Researcher: The site on this N-acetyltransferase from Eubacteriales mixes aromatic rings, prolines and glycines with charged side chains. How does a minibinder cover the greasy parts while satisfying the polar ones?

The target is: MLEFIRATVEDINEYMKAKIDAFSDDVKKYGFGPSGYDDFDKEKENITSYPTYKIVLDEQIIGGITCGDKGNGVFWLGGIYIDKQHQNLGIGTKTIEFIEKEFSQARIWRLHTPYKNYRNHHFYKKMGYMKIGETLPKVEKGGFYLFEYEKIISK

The starting binder is: MVKLTESRRERVDKFSSVEDKMDALEEVAVEALKAGDREQARQAVVELYYLMGVVSSEDEMDSLFSYISGLSDEKFDELVKNLLTALLYNFI

Predicted complex (target, then binder):
């Protein structure tokens, strides 16, 4: 049974175990994961500062999602991760559907995703998002090259 | 700036498309970094920035090379990680 439950700091050890697993193939391929992927303190701060949900399957945390309110009906969709063995099973779709319903006051959803994450590009386009821009990599901003996607919620 | 080794240059130059050249430069940057060949990794990153349109002249490339050469190893490694990692979640 798949559930979406607000995370608390008591979840941190199981939450981070799933997050680290989600990037284990990246670590094998590159020798490292994304900056902060294994940072327990940063994730505790996310859990306390922003709406953060654990994705639970059969009483186990298999992923997570963070989002937040920018004001004026604009919401940002933050990190979503699903552990390795549960990827490509439609769980990402159900997660986005849950979040959009949970924050139904949102008029606009915005997110950034890495320019080479072609699977994410296809996924968000399928979910009704449209590319609206790019953030070119800048050294002083950490060097990320990101595409920006937007979904306008129509009634 | 420095010159990429002949082997690394050939790996990039065998491609004609910008996207394939960028993929090759990304592989060079990671390989050089793992080998401890930090000047080669810096050069590959500068060439990537050129292909992405962040810099558009040889003078700007030289300035960028000098700037990233002044970064600590930790900061440069983080730059490479962030530039190259294909992730399943969005950054805020």
């Amino acid at each position: 049974m798949l559930e979406f439950i607000r995370a608390t700091v008591e979840d941190i050890n199981e939450y981070m175990k799933a997050k680290i697993d989600a990037f284990s193939d990246d670590v094998k391929k590159y020798g490292f994961g994304p900056s902060g992927y294994d940072d327990f303190d940063k994730e505790k701060e996310n859990i306390t500062s922003y709406p953060t949900y654990k994705i639970v399957l059969d009483e186990q945390i298999i992923g997570g999602i963070t989002c937040g309110d920018k004001g004026n009906g604009v919401f940002w969709l933050g990190g979503i991760y699903i552990d390795k063995q549960h990827q490509n099973l439609g769980i990402g779709t159900k997660t986005i559907e849950f979040i959009e319903k949970e924050f139904s006051q949102a008029r606009i959803w915005r997110l950034h995703t890495p320019y080479k994450n072609y699977r994410n590009h296809h996924f968000y386009k399928k979910m009704g998002y449209m590319k609206i821009g790019e953030t070119l990599p800048k050294v002083e901003k950490g060097g990320f090259y990101l595409f920006e996607y937007e979904k306008i919620i129509s009634k | 700036m420095v010159k990429l080794t002949e082997s690394r240059r050939e790996r990039v130059d065998k491609f004609s498309s910008v996207e394939d050249k960028m993929d090759a430069l990304e592989e060079v940057a990671v390989e050089a970094l793992k080998a401890g060949d930090r000047e080669q990794a810096r050069q590959a990153v500068v060439e990537l920035y050129y292909l992405m349109g962040v810099v558009s002249s040889e003078d700007e490339m030289d300035s960028l090379f000098s700037y990233i050469s002044g970064l600590s190893d930790e900061k440069f490694d983080e730059l490479v990680k962030n530039l190259l990692t294909a992730l399943l979640y969005n950054f805020i």

Modeller: All structures and outcomes here are computed, and none has experimental support. Each step mutates the best design so far, called the reference.

Researcher: Do R38K and N90F together make a poorer binder than the starting design?

Modeller: Yes, they are predicted to, so neither is kept. The binder's R38, in helix 3, has no stable target contact, and its loop residue N90 only grazes the target's I80. The variant has no reliable pose, and those sparse contacts don't explain why.

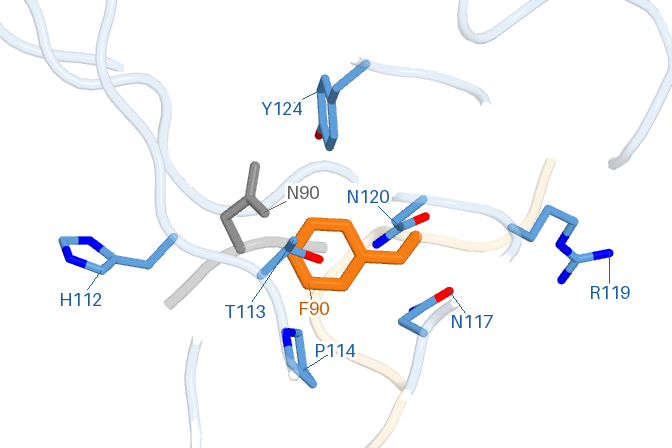
N90F is shown near the target's H112, P114 and N120, with the old side chain gray, the new one orange and target residues blue. In every panel, a dashed line is a polar contact in that particular model; the description keeps to bonds found in a majority of the models.

Researcher: Does L83F make the binder stick better?

Modeller: No, predicted binding worsens, and leucine stays. The binder's L83, in helix 5, rests against the target's P137. With phenylalanine the complex is uncertain, perhaps because a rigid ring fits poorly where leucine sits.

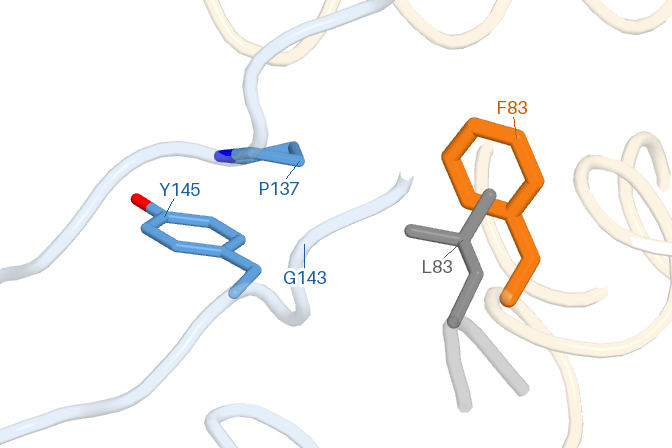
L83F is shown with the target's P137, G143 and Y145.

Researcher: How does the combination of E26Y, E78D, K81R and N82S compare in affinity?

Modeller: It is predicted to fall short and is dropped. The binder's E26, in helix 2, forms a salt bridge with the target's K116 and a hydrogen bond to Y115. In helix 5, E78 brushes the target, K81 lies against the target's F32, and N82 hydrogen-bonds to its S35 and G142 backbone. No dependable pose emerges. Losing the charge or the amide could matter, but the mutations can't be separated.

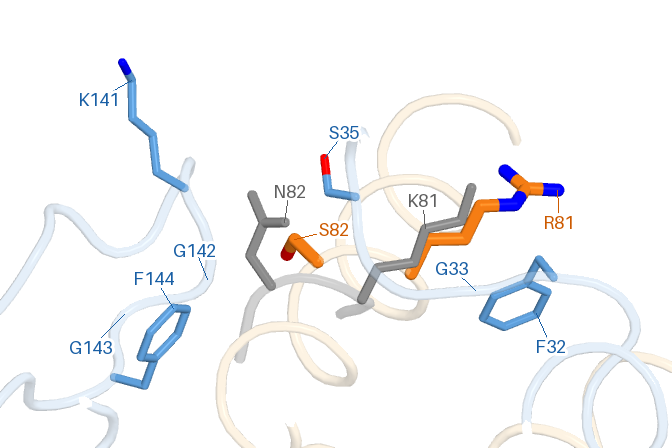
N82S and K81R are shown with the target's F32, S35, G142 and F144.

Researcher: Is the variant with L83G and I92V a poorer binder?

Modeller: Yes, in the prediction, and it is set aside with its pose unresolved. Glycine removes the side chain that meets the target's P137 and tends to loosen helices. The binder's terminal I92 has no lasting contact here, so I suspect position 83, without proof.

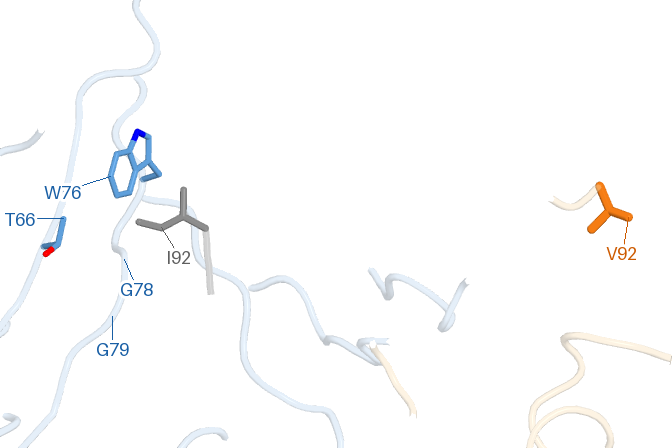
I92V is shown with the target's T66, W76, G78 and G79.

Researcher: Do L83R and N90V improve binding?

Modeller: No, modelled binding becomes far worse, and both are discarded. Arginine brings a charge to the nonpolar contact with the target's P137, while valine removes the binder's amide at 90. Either might be why no convincing complex forms.

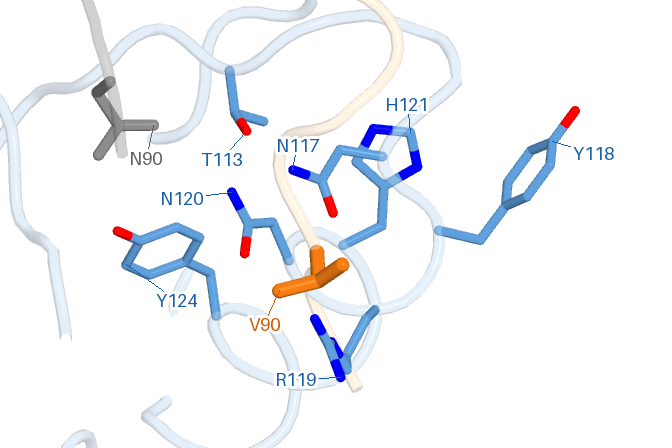
N90V is shown with the target's N117, R119, N120 and Y124.

Researcher: Where do E19R and F91Y leave the affinity?

Modeller: The pair is predicted to outperform the reference and replaces it. Neither old residue holds a steady contact. Now the binder's R19, in helix 2, lies against the target's Y118, and Y91, in the tail, against the target's Q87. The binder's L88 also gains the target's D26 and P34, while L87 leaves P34. Arginine pairs well with aromatic rings, but either mutation could supply the gain.

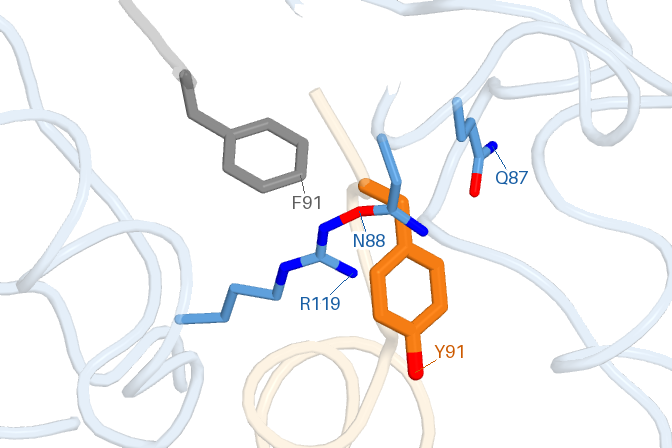
F91Y is shown with the target's Q87, N88 and R119.

Researcher: Does L83I give a poorer binder?

Modeller: Yes, a far poorer one by prediction, with no trustworthy pose, so L83 remains. Isoleucine matches leucine in size but branches nearer the backbone. Alongside the other replacements, this suggests that the spot by the target's P137 needs leucine's particular shape.

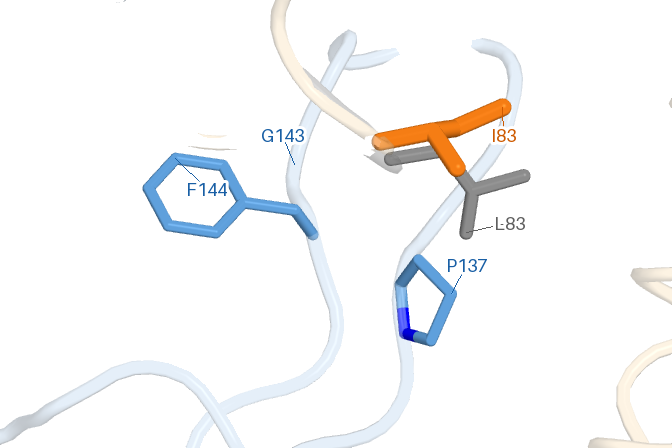
L83I is shown with the target's P137, G143 and F144.

Researcher: Does M52F help the binder hold on?

Modeller: Yes, it improves predicted binding and joins the reference. Both side chains, in the binder's helix 3, touch the target's Y115, P137 and Y145. A ring plausibly fits those tyrosines and proline better than flexible methionine does. Elsewhere, the binder's Y89 gains a backbone hydrogen bond to the target's N120, and its M22 loses touch with Y115.

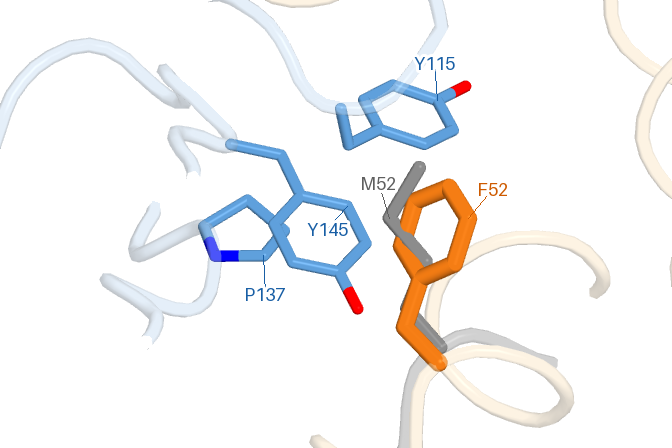
M52F is shown with the target's Y115, P137 and Y145.

Researcher: How does R19I measure up?

Modeller: Its expected affinity falls far short, so arginine stays. In the current reference, the binder's R19 both leans on the target's Y118 and hydrogen-bonds to it. Short, nonpolar isoleucine offers neither that reach nor that bond, which may explain why the pose becomes uncertain.

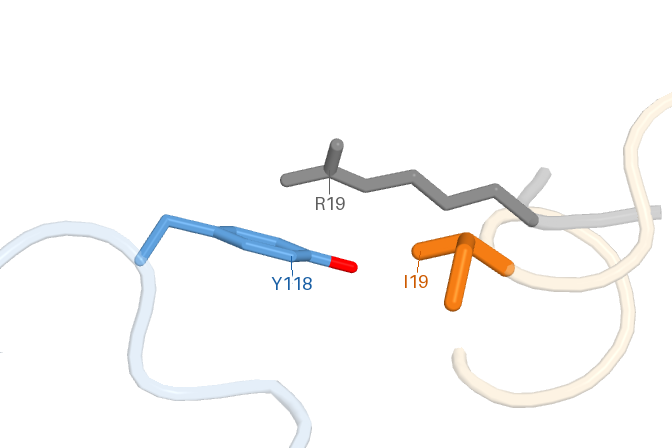
R19I is shown with the target's Y118.

Researcher: Are K34G and Y49H together a poorer option?

Modeller: Yes, computed binding is weaker, and neither is adopted. The binder's K34, in helix 2, hydrogen-bonds to the backbone of the target's K29 and touches Y30, and glycine does neither. In helix 3, H49 keeps tyrosine's contacts with the target's P137 and V139. The lost lysine is the more obvious suspect, though histidine is smaller than tyrosine and other contacts shift too.

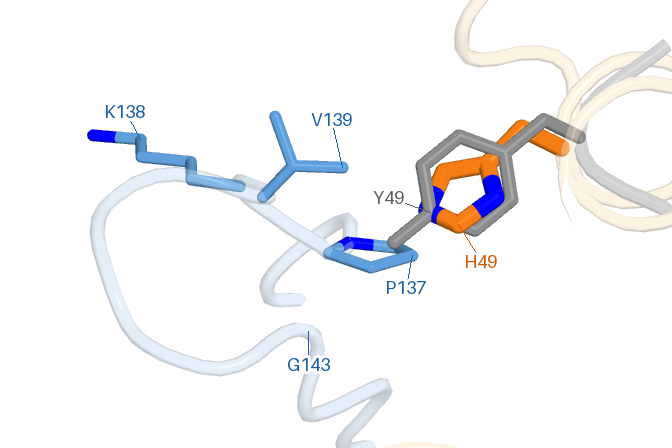
Y49H is shown with the target's P137, K138 and V139.

Researcher: Does L84F make it stick better?

Modeller: No, predicted binding is far worse, and the reference is unchanged. The binder's L84, in helix 5, sits against the target's F32. The variant cannot be placed reliably, possibly because the ring lacks room in this arrangement.

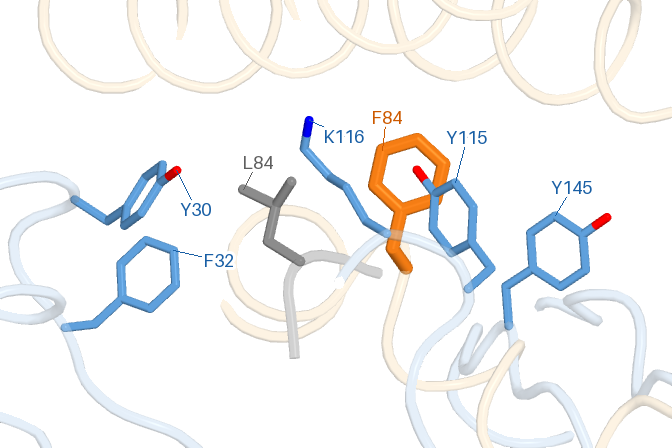
L84F is shown with the target's Y30, F32 and Y115.

Researcher: How does V54L compare?

Modeller: It falls well short in predicted affinity and is dropped. The binder's V54, in the loop after helix 3, touches the target's P137. Leucine yields no clear pose, and I infer that the extra bulk crowds this contact.

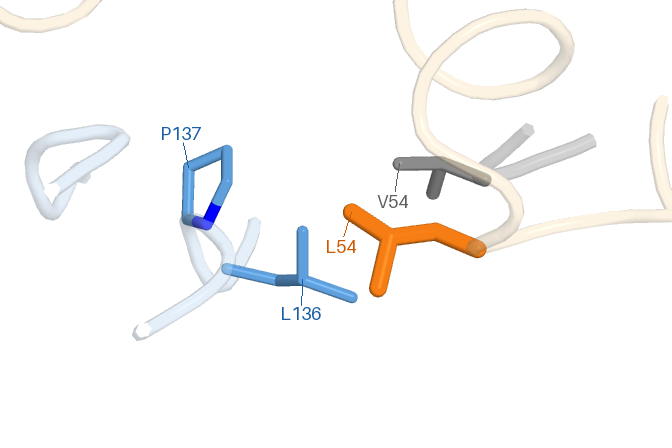
V54L is shown with the target's L136 and P137.

Researcher: Do E78Q and I92S make a poorer binder?

Modeller: Yes, the model rates it poorer, so both are left out. By now the binder's E78 hydrogen-bonds to the target's S35, which glutamine only skims. The binder's I92 lies against the target's R119 and F123. Serine keeps the backbone bond to the target's N88 and hydrogen-bonds to R119, but gives up that packing. The binder's Y89 also loses its bond to N120. The new polar contact apparently doesn't repay the losses.

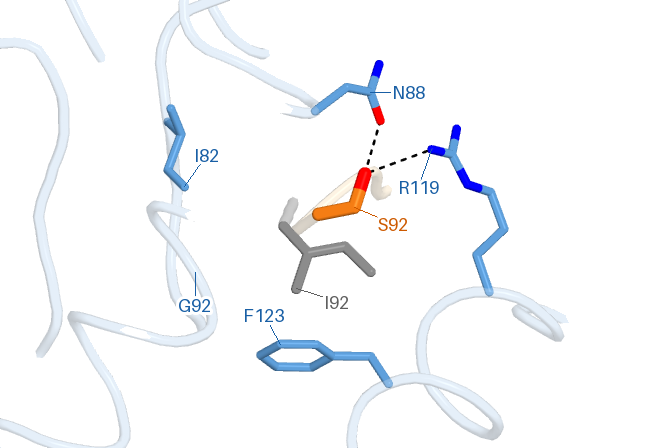
I92S is shown with the target's N88, R119 and F123.

Researcher: Do V54A, L84F, A86G and L87N together improve binding?

Modeller: Yes, the predicted improvement is large, and this becomes the reference. The binder's A54 still touches the target's P137, while F84 meets Y30 where leucine met F32. In the binder's tail, A86 had rested on the target's P114, Y115 and K116, with a backbone bond to N117, whereas G86 only skims the surface. Position 87 moves from the target's Y30 and K116 to L146.

The binder's E26 gains a salt bridge to the target's K29 and a hydrogen bond to Y30, losing its bond to Y115. The binder's R19 loses its hydrogen bond to Y118, and D23 its salt bridge to K116. Since L84F alone does badly, its effect seems to depend on its companions. Glycine may let the tail take a new path, but no mutation can be credited individually.

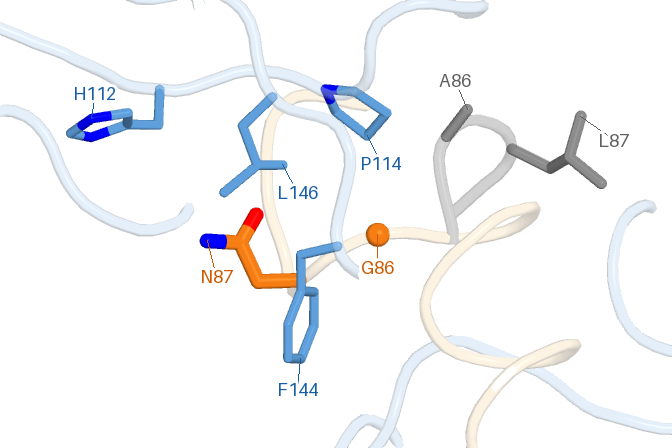
A86G and L87N are shown with the target's H112, P114, F144 and L146.

Researcher: How do L79V, N82E, Y89F and Y91F together compare in affinity?

Modeller: They are predicted to fall far short, with no credible pose, and are not kept. In the binder's helix 5, L79 covers the target's V139 and G142, and N82 hydrogen-bonds to the G142 backbone. In the tail, Y89 lies on the target's G78, G79 and H112, and Y91 hydrogen-bonds to its D26. The mutations shorten the leucine, swap an amide donor for a charge and remove both hydroxyls. Any of these could contribute.

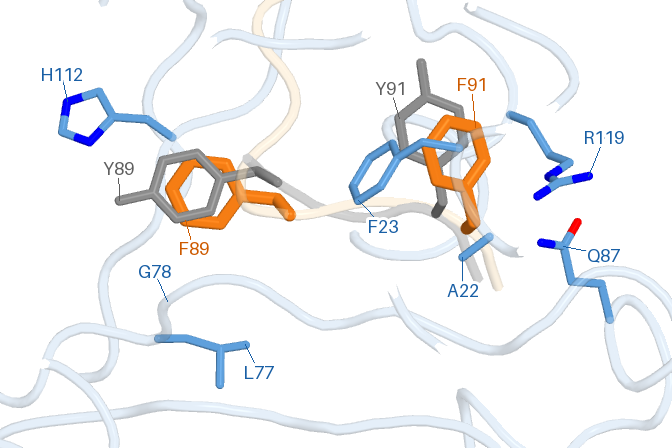
Y89F and Y91F are shown with the target's F23, G78 and H112.

Researcher: Which design comes out best, and what does this target want?

Modeller: The best carries E19R, M52F, V54A, L84F, A86G, L87N and F91Y. It is predicted to bind far better than the start, with a confidently modelled interface.

Its sequence is: MVKLTESRRERVDKFSSVRDKMDALEEVAVEALKAGDREQARQAVVELYYLFGAVSSEDEMDSLFSYISGLSDEKFDELVKNLFTGNLYNYI

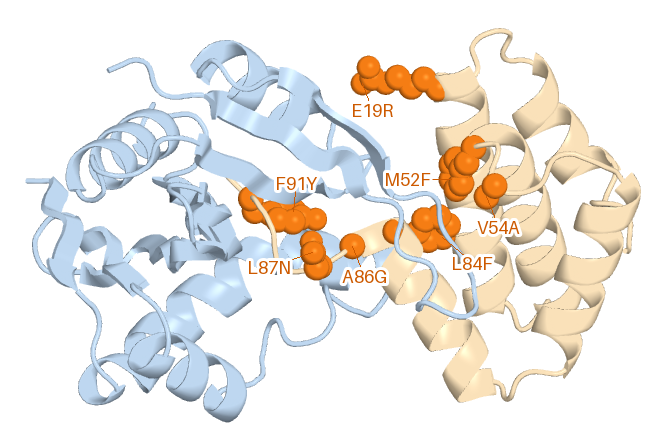
The whole final complex is shown with the target pale blue, the binder pale orange and side chains that differ from the start as orange spheres.

Modeller: The predictions favor closely fitted nonpolar side chains around the target's Y115, P137 and Y145: phenylalanine at binder position 52, leucine at 83 and something small at 54. They also favor arginine at 19, against the target's Y118.

With less certainty, because these positions change only in groups, they favor the binder's E26 and K34 by the target's K29 and Y30, Y49 and L79 on V139, and N82 at the G142 backbone. In the tail they favor tyrosines at 89 and 91, and a hydrophobic residue at 92 against the target's F123. F84 is favored only alongside A54, G86 and N87.

They argue against reshaping L83, enlarging position 54, replacing R19 with isoleucine, and stripping away the side chains that make the polar contacts.